# Interface substitutions in a minibinder against a bacterial DUF2241 protein

The binder covered a surface of a bacterial DUF2241 domain-containing protein made up of two exposed strand edges, one face of a helix and the neighboring loops. Binding effects described here, like the structures, were predicted by computation and not measured.

Target sequence: MNAETDLAKLIQDLEPRTLPATYVFCSREDADYGDLSHTSPLASFVEPEGLTLVITRESADEEGLSYEGTFRCISLQVHSSLEAVGLTAAVTGELAARGISANVIAGYHHDHIFVPSHQAESALRLLETMSARR

Starting binder sequence: SRPLTPEEQQALGARAAEELRPIAERIREENEEYARENGLKIRLTVGPVPLRTPEGLQMALNISVIPLPN

Here is the predicted structure of the unmutated complex.
Amino acid sequence: MNAETDLAKLIQDLEPRTLPATYVFCSREDADYGDLSHTSPLASFVEPEGLTLVITRESADEEGLSYEGTFRCISLQVHSSLEAVGLTAAVTGELAARGISANVIAGYHHDHIFVPSHQAESALRLLETMSARR
Amino acid sequence: SRPLTPEEQQALGARAAEELRPIAERIREENEEYARENGLKIRLTVGPVPLRTPEGLQMALNISVIPLPN
């Protein structure tokens, strides 16, 4: 199959599912990878401003970390591959066209899409609509 | 299991940047082309991140797409 056919099939098979936890993004100045590991972060990034953690709201509250806003995670059930780069662009682009900011963590197995909690239902319906257009 | 040392965490970050750079470049290009083709203004960030999985700590890419006003 060529790349165009593969992308269309990946979109048909998205199967988006909203995960039950609520997540937050926390930033700590002068922190580096490994710091705050007891909070069991899903992901962490080192940025010029410090270490950003993606953790559950519950863990952030227990640790007393500050955050602005909450996010839900929509998991895509398609298997990631080199074709996933086009899928990521299509998904995030459609969300952006609707004014929905997204953070995608693209691993080896599945994409995880973090969107603001108040927009999570709209984001899920959009992704379901994309896959149903076939 | 025990947490990674700062040195081990730094090594993971450096390895991830080298291994994921070609994929990150392709993701950036695809997102920029999609935005251009669809008339969207976006703020795009693509970078490596450690991801906790049941099998342990793995490296992944974070793709941040923020729509901007036209």

The 70-residue binder met this surface with a long helix, a loop and two strands. Its first strand made a backbone hydrogen bond with target L42, and its second paired with target A102, V104 and A106. Each mutant was made from the current lead, the best design up to that point, and compared with it. Below, residues belong to the binder unless assigned to the target.

## Y34->W/P50->M

Helical Y34 lay against target A89, A90 and G93 and hydrogen-bonded to target E94, while P50, in the first strand, touched target Y33. Predicted affinity increased, and this mutant became the current lead. W34 contacted target L7, V85, G86, A89 and A90. M50 kept the tyrosine contact and added a backbone hydrogen bond with target S44. Replacing proline frees a backbone NH, which may have improved strand pairing, although neither substitution was tested alone.

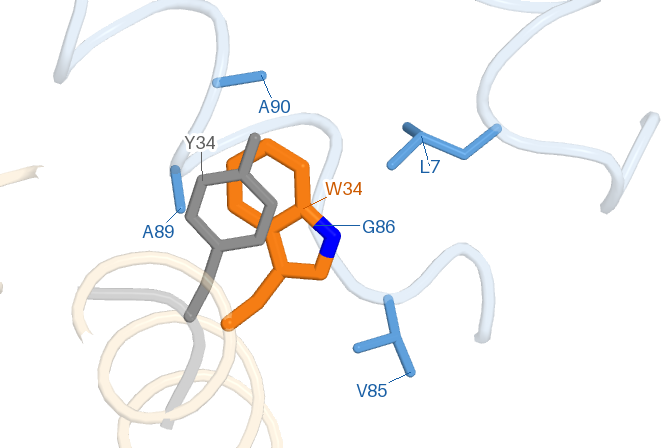
Y34->W near target L7, V85, G86, A89 and A90, with the old binder overlaid on the new pose (old side chain gray, new orange, target residues blue). Here and below, any dashes link polar atoms that lie close in one sampled model; only those that persist from model to model count as bonds in the text.

## A60->G

In the second strand, A60 only grazed target I105 and A106. Removing its methyl group was predicted to be neutral, so alanine stayed. G60 remained marginally in contact with target A106, and the methyl had probably contributed little.

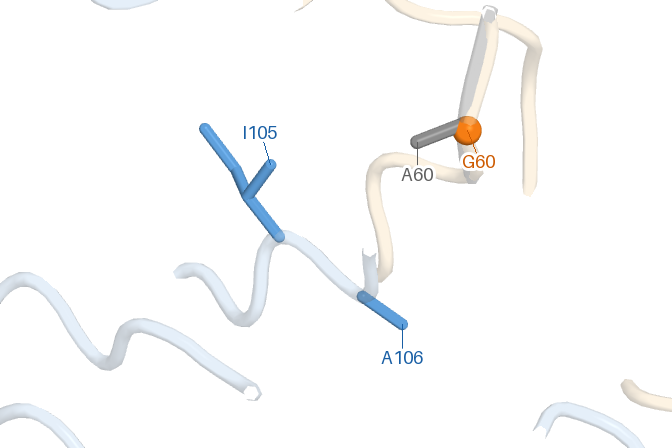
A60->G beside target I105 and A106.

## V49->A

V49, in the first strand, rested on target F45 and I105. Computed binding went up with alanine, which was carried forward. A49 retained only the F45 contact, but L51 now reached target H112, and N62 met target F45 and I105. The smaller side chain may have let its neighbors settle closer to the target sheet.

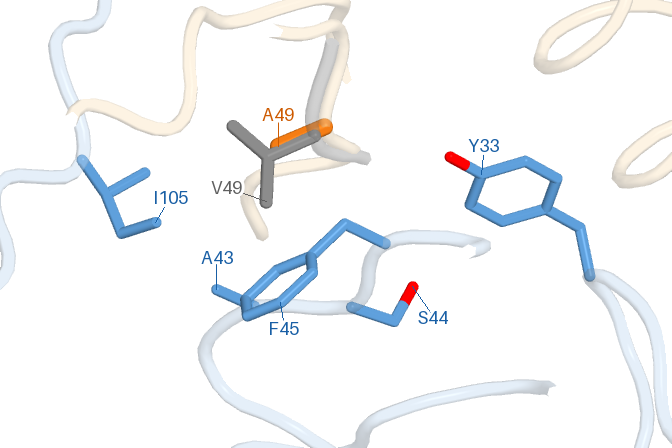
V49->A with target Y33, A43, S44, F45 and I105.

## Q10->R

Q10, early in the helix, touched target D32. Predicted affinity was essentially unchanged, and the current lead was kept. R10 contacted target D32 and Y33 and formed a salt bridge with target D35. The cost of desolvating the charges may have canceled any gain from pairing them.

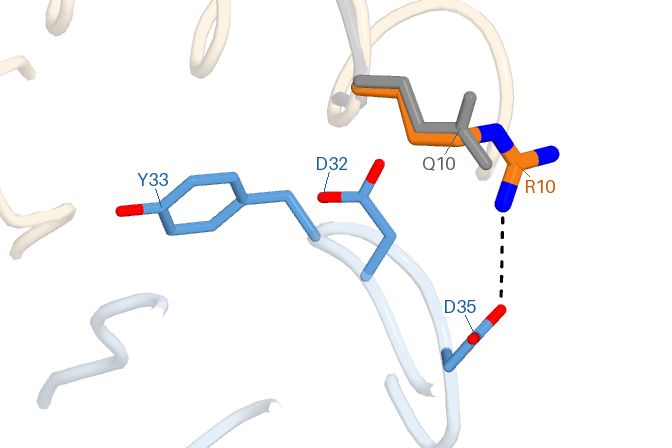
Q10->R with target D32, Y33 and D35.

## I27->L

Midway along the helix, I27 leaned on target L82. The leucine mutant was a comparable predicted binder and was not adopted. L27 made the same contact, suggesting that this hydrophobic spot accepted either branching pattern.

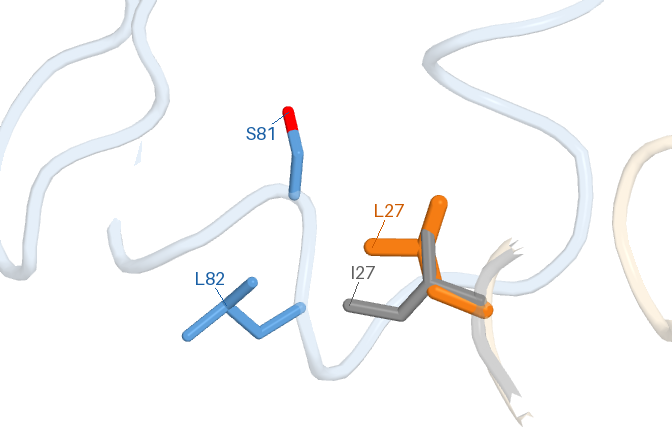
I27->L next to target S81 and L82.

## R52->K

R52, in the first strand, lay along target S40 and L42, hydrogen-bonded to the backbone of target S40 and P41, and paired its own backbone with target L42. Computed binding held steady, and arginine remained. K52 preserved the interactions with target L42 and hydrogen-bonded to target S40, so another long, flexible donor apparently served equally well.

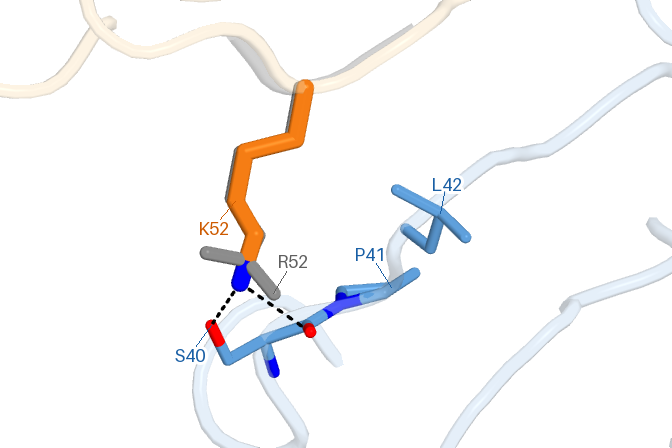
R52->K with target S40, P41 and L42.

## P6->S

At the start of the helix, P6 sat against target G34. Serine was predicted to be neutral and was not retained. S6 merely brushed target Y33 and G34, while L40 gained a contact with target G93. The proline contact therefore seemed dispensable.

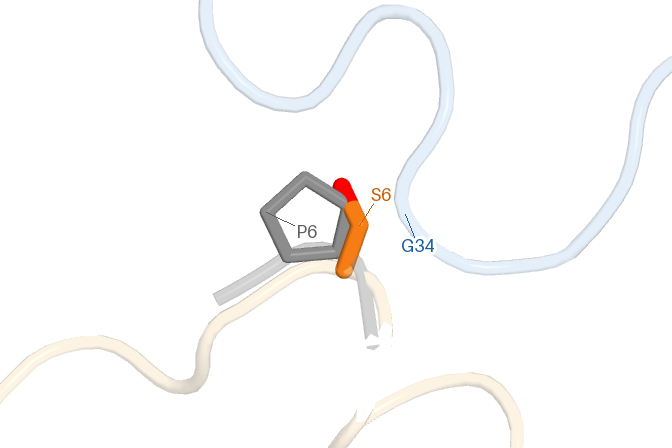
P6->S beside target G34.

## E30->V/A49->I

Helical E30 contacted target V85, and A49 contacted target F45. Predicted affinity fell, and the pair was discarded. V30 still met target V85, while I49 spread across target A43, S44, F45 and I105. Contacts along the helix shifted: I27 lost target L82, and W34 exchanged target L7 for G93 and E94. Given the result of V49->A, added bulk at position 49 was a plausible cause, though E30->V could have contributed.

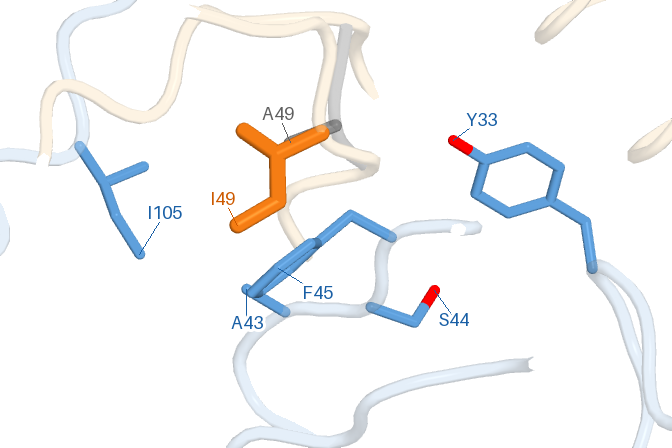
A49->I with target Y33, A43, S44, F45 and I105.

## G13->L/W34->M

Within the helix, G13 scarcely reached target Y33, whereas W34 covered target L7, G86, A89 and A90. This mutant was a far poorer predicted binder, and the current lead stood. L13 rested on target Y33, and nearby Q9 lost its packing against target G34. M34 touched only target G86. Losing a broad ring from the small residues of the target helix was probably costly, but crowding at position 13 could also have mattered.

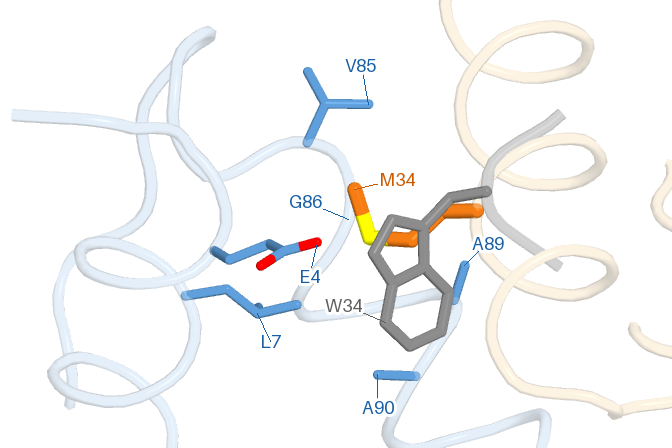
W34->M with target E4, L7, V85, G86, A89 and A90.

## Q10->F

Q10, which lay against target D32, was exchanged for an aromatic residue. Computed binding hardly moved, so glutamine was kept. F10 touched the same aspartate, and elsewhere R26 formed a salt bridge with target E83. With polar, charged and aromatic side chains performing alike, position 10 appeared permissive.

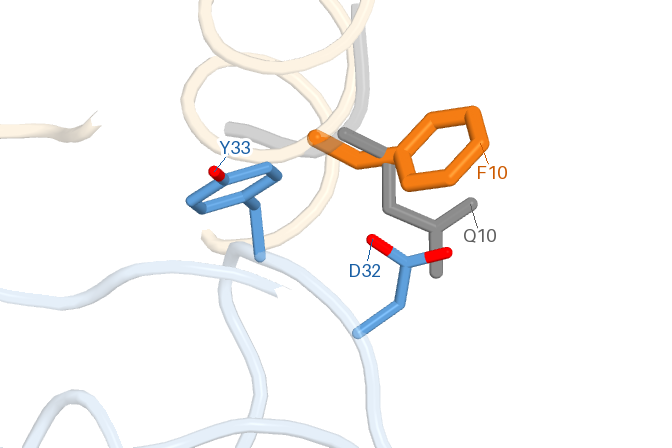
Q10->F near target D32 and Y33.

## G13->M/I27->N

G13 made only glancing contact with target Y33, and I27 sat on target L82. Together the substitutions were predicted to be deleterious, and neither was kept. M13 lay against target Y33, N27 nearly lost target L82, and Q9 again stopped packing against target G34. A polar amide is a poor partner for leucine, which may explain the decline. However, both mutants that enlarged G13 fared worse, so the cause remained ambiguous.

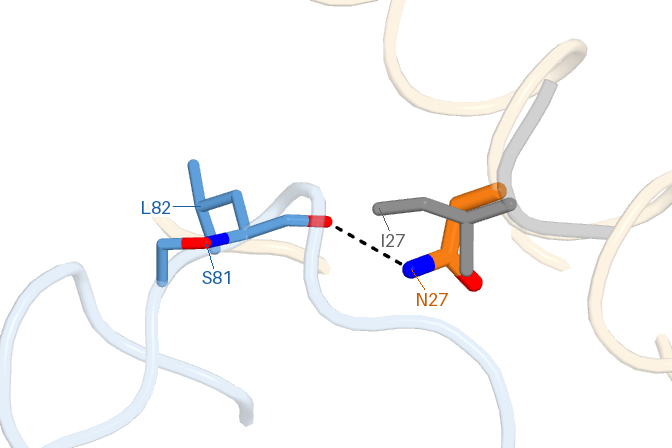
I27->N next to target S81 and L82.

## A49->F/L61->K

A49 faced target F45, while L61, in the second strand, touched target L82 and shared a backbone hydrogen bond with target A106. Predicted affinity decreased sharply, and the mutant was set aside. The binder could not be placed reliably, so its new contacts were unknown. Phenylalanine may have overfilled position 49, or lysine may have brought a charge into a hydrophobic contact, or both.

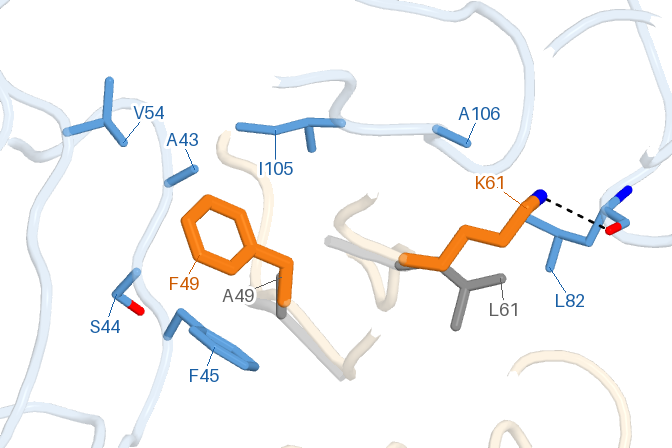
A49->F/L61->K with target A43, S44, F45, V54, L82, I105 and A106.

## R52->I

R52 contacted target S40 and L42 and donated hydrogen bonds to the backbone of target S40 and P41. With isoleucine, computed binding went down, so arginine stayed. I52 kept only the packing and backbone pairing with target L42. The likely reason was that this short, branched side chain gave up the loop interactions without making others in their place. A new salt bridge between R26 and target E83 evidently did not compensate.

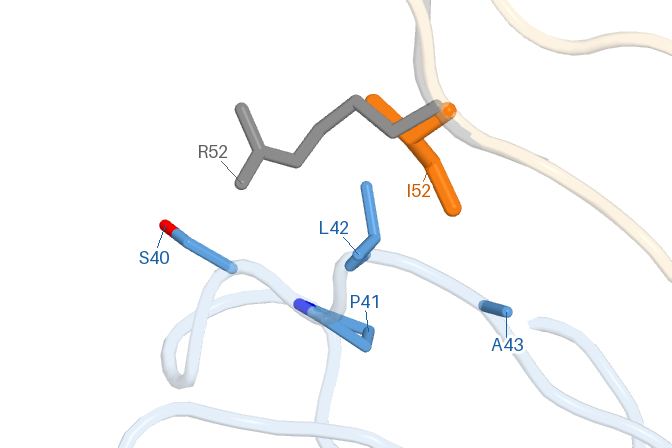
R52->I with target S40, P41, L42 and A43.

## L40->I

L40, in the loop after the helix, skimmed target A89, A90 and G93. The substitution was predicted to be beneficial and entered the current lead. I40 touched the same residues just as lightly, so the contacts did not explain the gain.

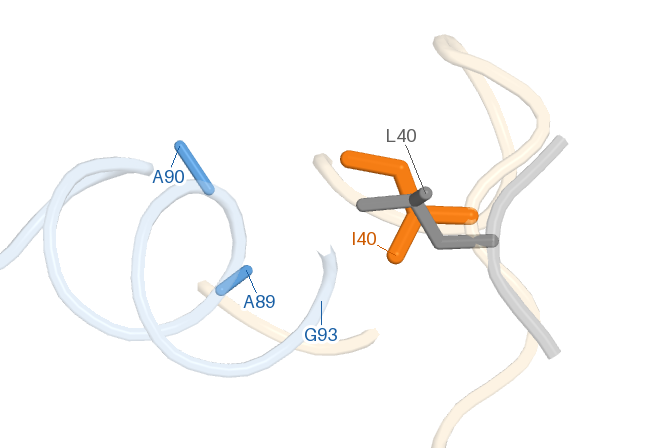
L40->I near target A89, A90 and G93.

## W34->Y/M50->L

W34 lay over target L7, G86, A89 and A90, while M50 touched target Y33 and paired with the backbone of target S44. Predicted affinity rose, and both substitutions were carried forward. Y34 covered target A89, A90, G93 and E94 and regained its hydrogen bond to that glutamate. L50 preserved the interactions of methionine. Elsewhere, L20 reached target L82 and I40 reached target A96. Tyrosine may have suited the target helix by combining a flat ring with a hydroxyl, although its effect was not separated from that of leucine. Its return also suggested that the earlier gain from Y34->W/P50->M might have come from removing proline.

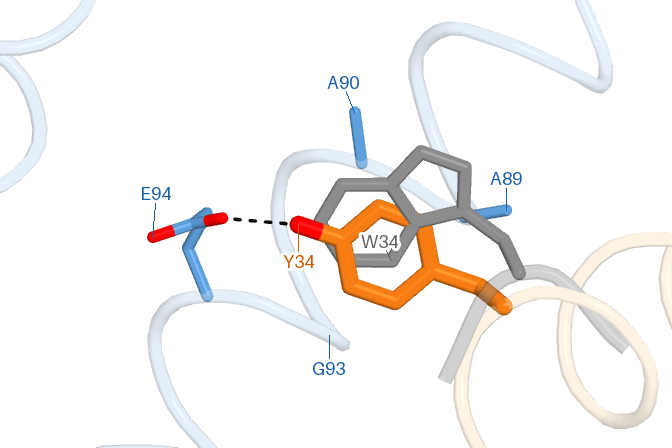
W34->Y near target A89, A90, G93 and E94, with the old binder overlaid on the new pose.

## R52->F/I66->V

R52 engaged target S40, P41 and L42, whereas I66, in the second strand, was just within reach of target S101. The mutant was neither a better nor a poorer predicted binder, leaving the current lead in place. F52 kept the backbone pairing and lay against target P41, L42 and A43, and V66 stayed at the fringe of target S101. Broader packing by the ring may have replaced the hydrogen bonds of arginine in a way that isoleucine could not, assuming I66->V had little effect.

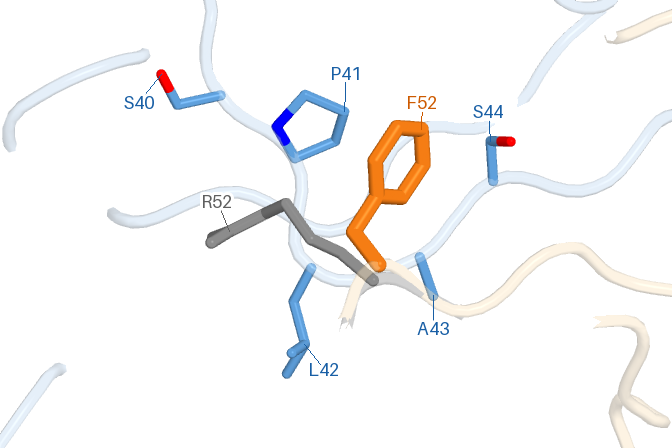
R52->F with target S40, P41, L42, A43 and S44.

## L40->I/V49->A/P50->L relative to the start

The best design overall was the one obtained with W34->Y/M50->L. Because position 34 had returned to tyrosine, it differed from the start only by L40->I/V49->A/P50->L. It was a far better predicted binder than the starting design, and its interface was modelled with confidence.

Final binder sequence: SRPLTPEEQQALGARAAEELRPIAERIREENEEYARENGIKIRLTVGPALLRTPEGLQMALNISVIPLPN

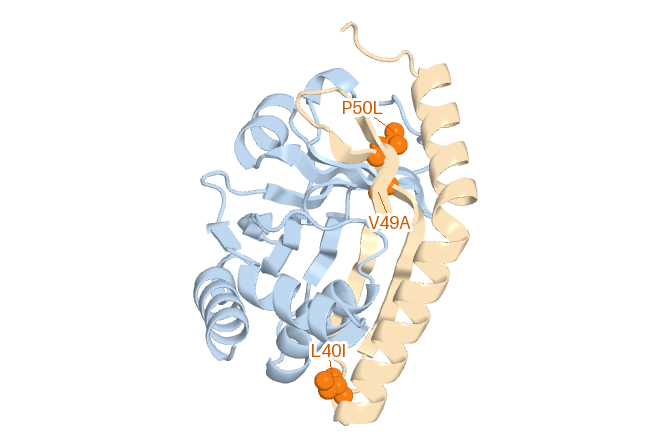
The whole final complex, with the target pale blue, the binder pale orange and the side chains of L40->I/V49->A/P50->L as orange spheres.

## What the predictions favored

The predictions favored a binder that paired with both strand edges of the target. L50 and R52 made backbone hydrogen bonds with target S44 and L42, while L61, I63 and V65 did so with target A106, V104 and A102. L51, N62 and P67 added side-chain contacts, though these positions were not varied. In the first strand, the preferred pattern was a small residue at 49 and a hydrophobic residue with a free backbone NH at 50. Position 52 did best with a side chain that reached the loop at target S40 and P41, through either hydrogen bonds or aromatic packing.

Along the binder helix, the better predicted binders had an aromatic ring at 34, over target A89 and A90, and an aliphatic residue at 27, near target L82 and V85. Isoleucine was preferred to leucine at loop position 40, for no evident reason. Positions 6, 10, 60 and 66 tolerated the substitutions tried.

The predictions argued most directly against valine at 49 and isoleucine at 52. On the weaker evidence of paired substitutions, they also disfavored still larger residues at 49, proline at 50, bulk at 13, asparagine at 27, methionine at 34 and lysine at 61. Extra contacts or salt bridges did not by themselves ensure higher predicted affinity.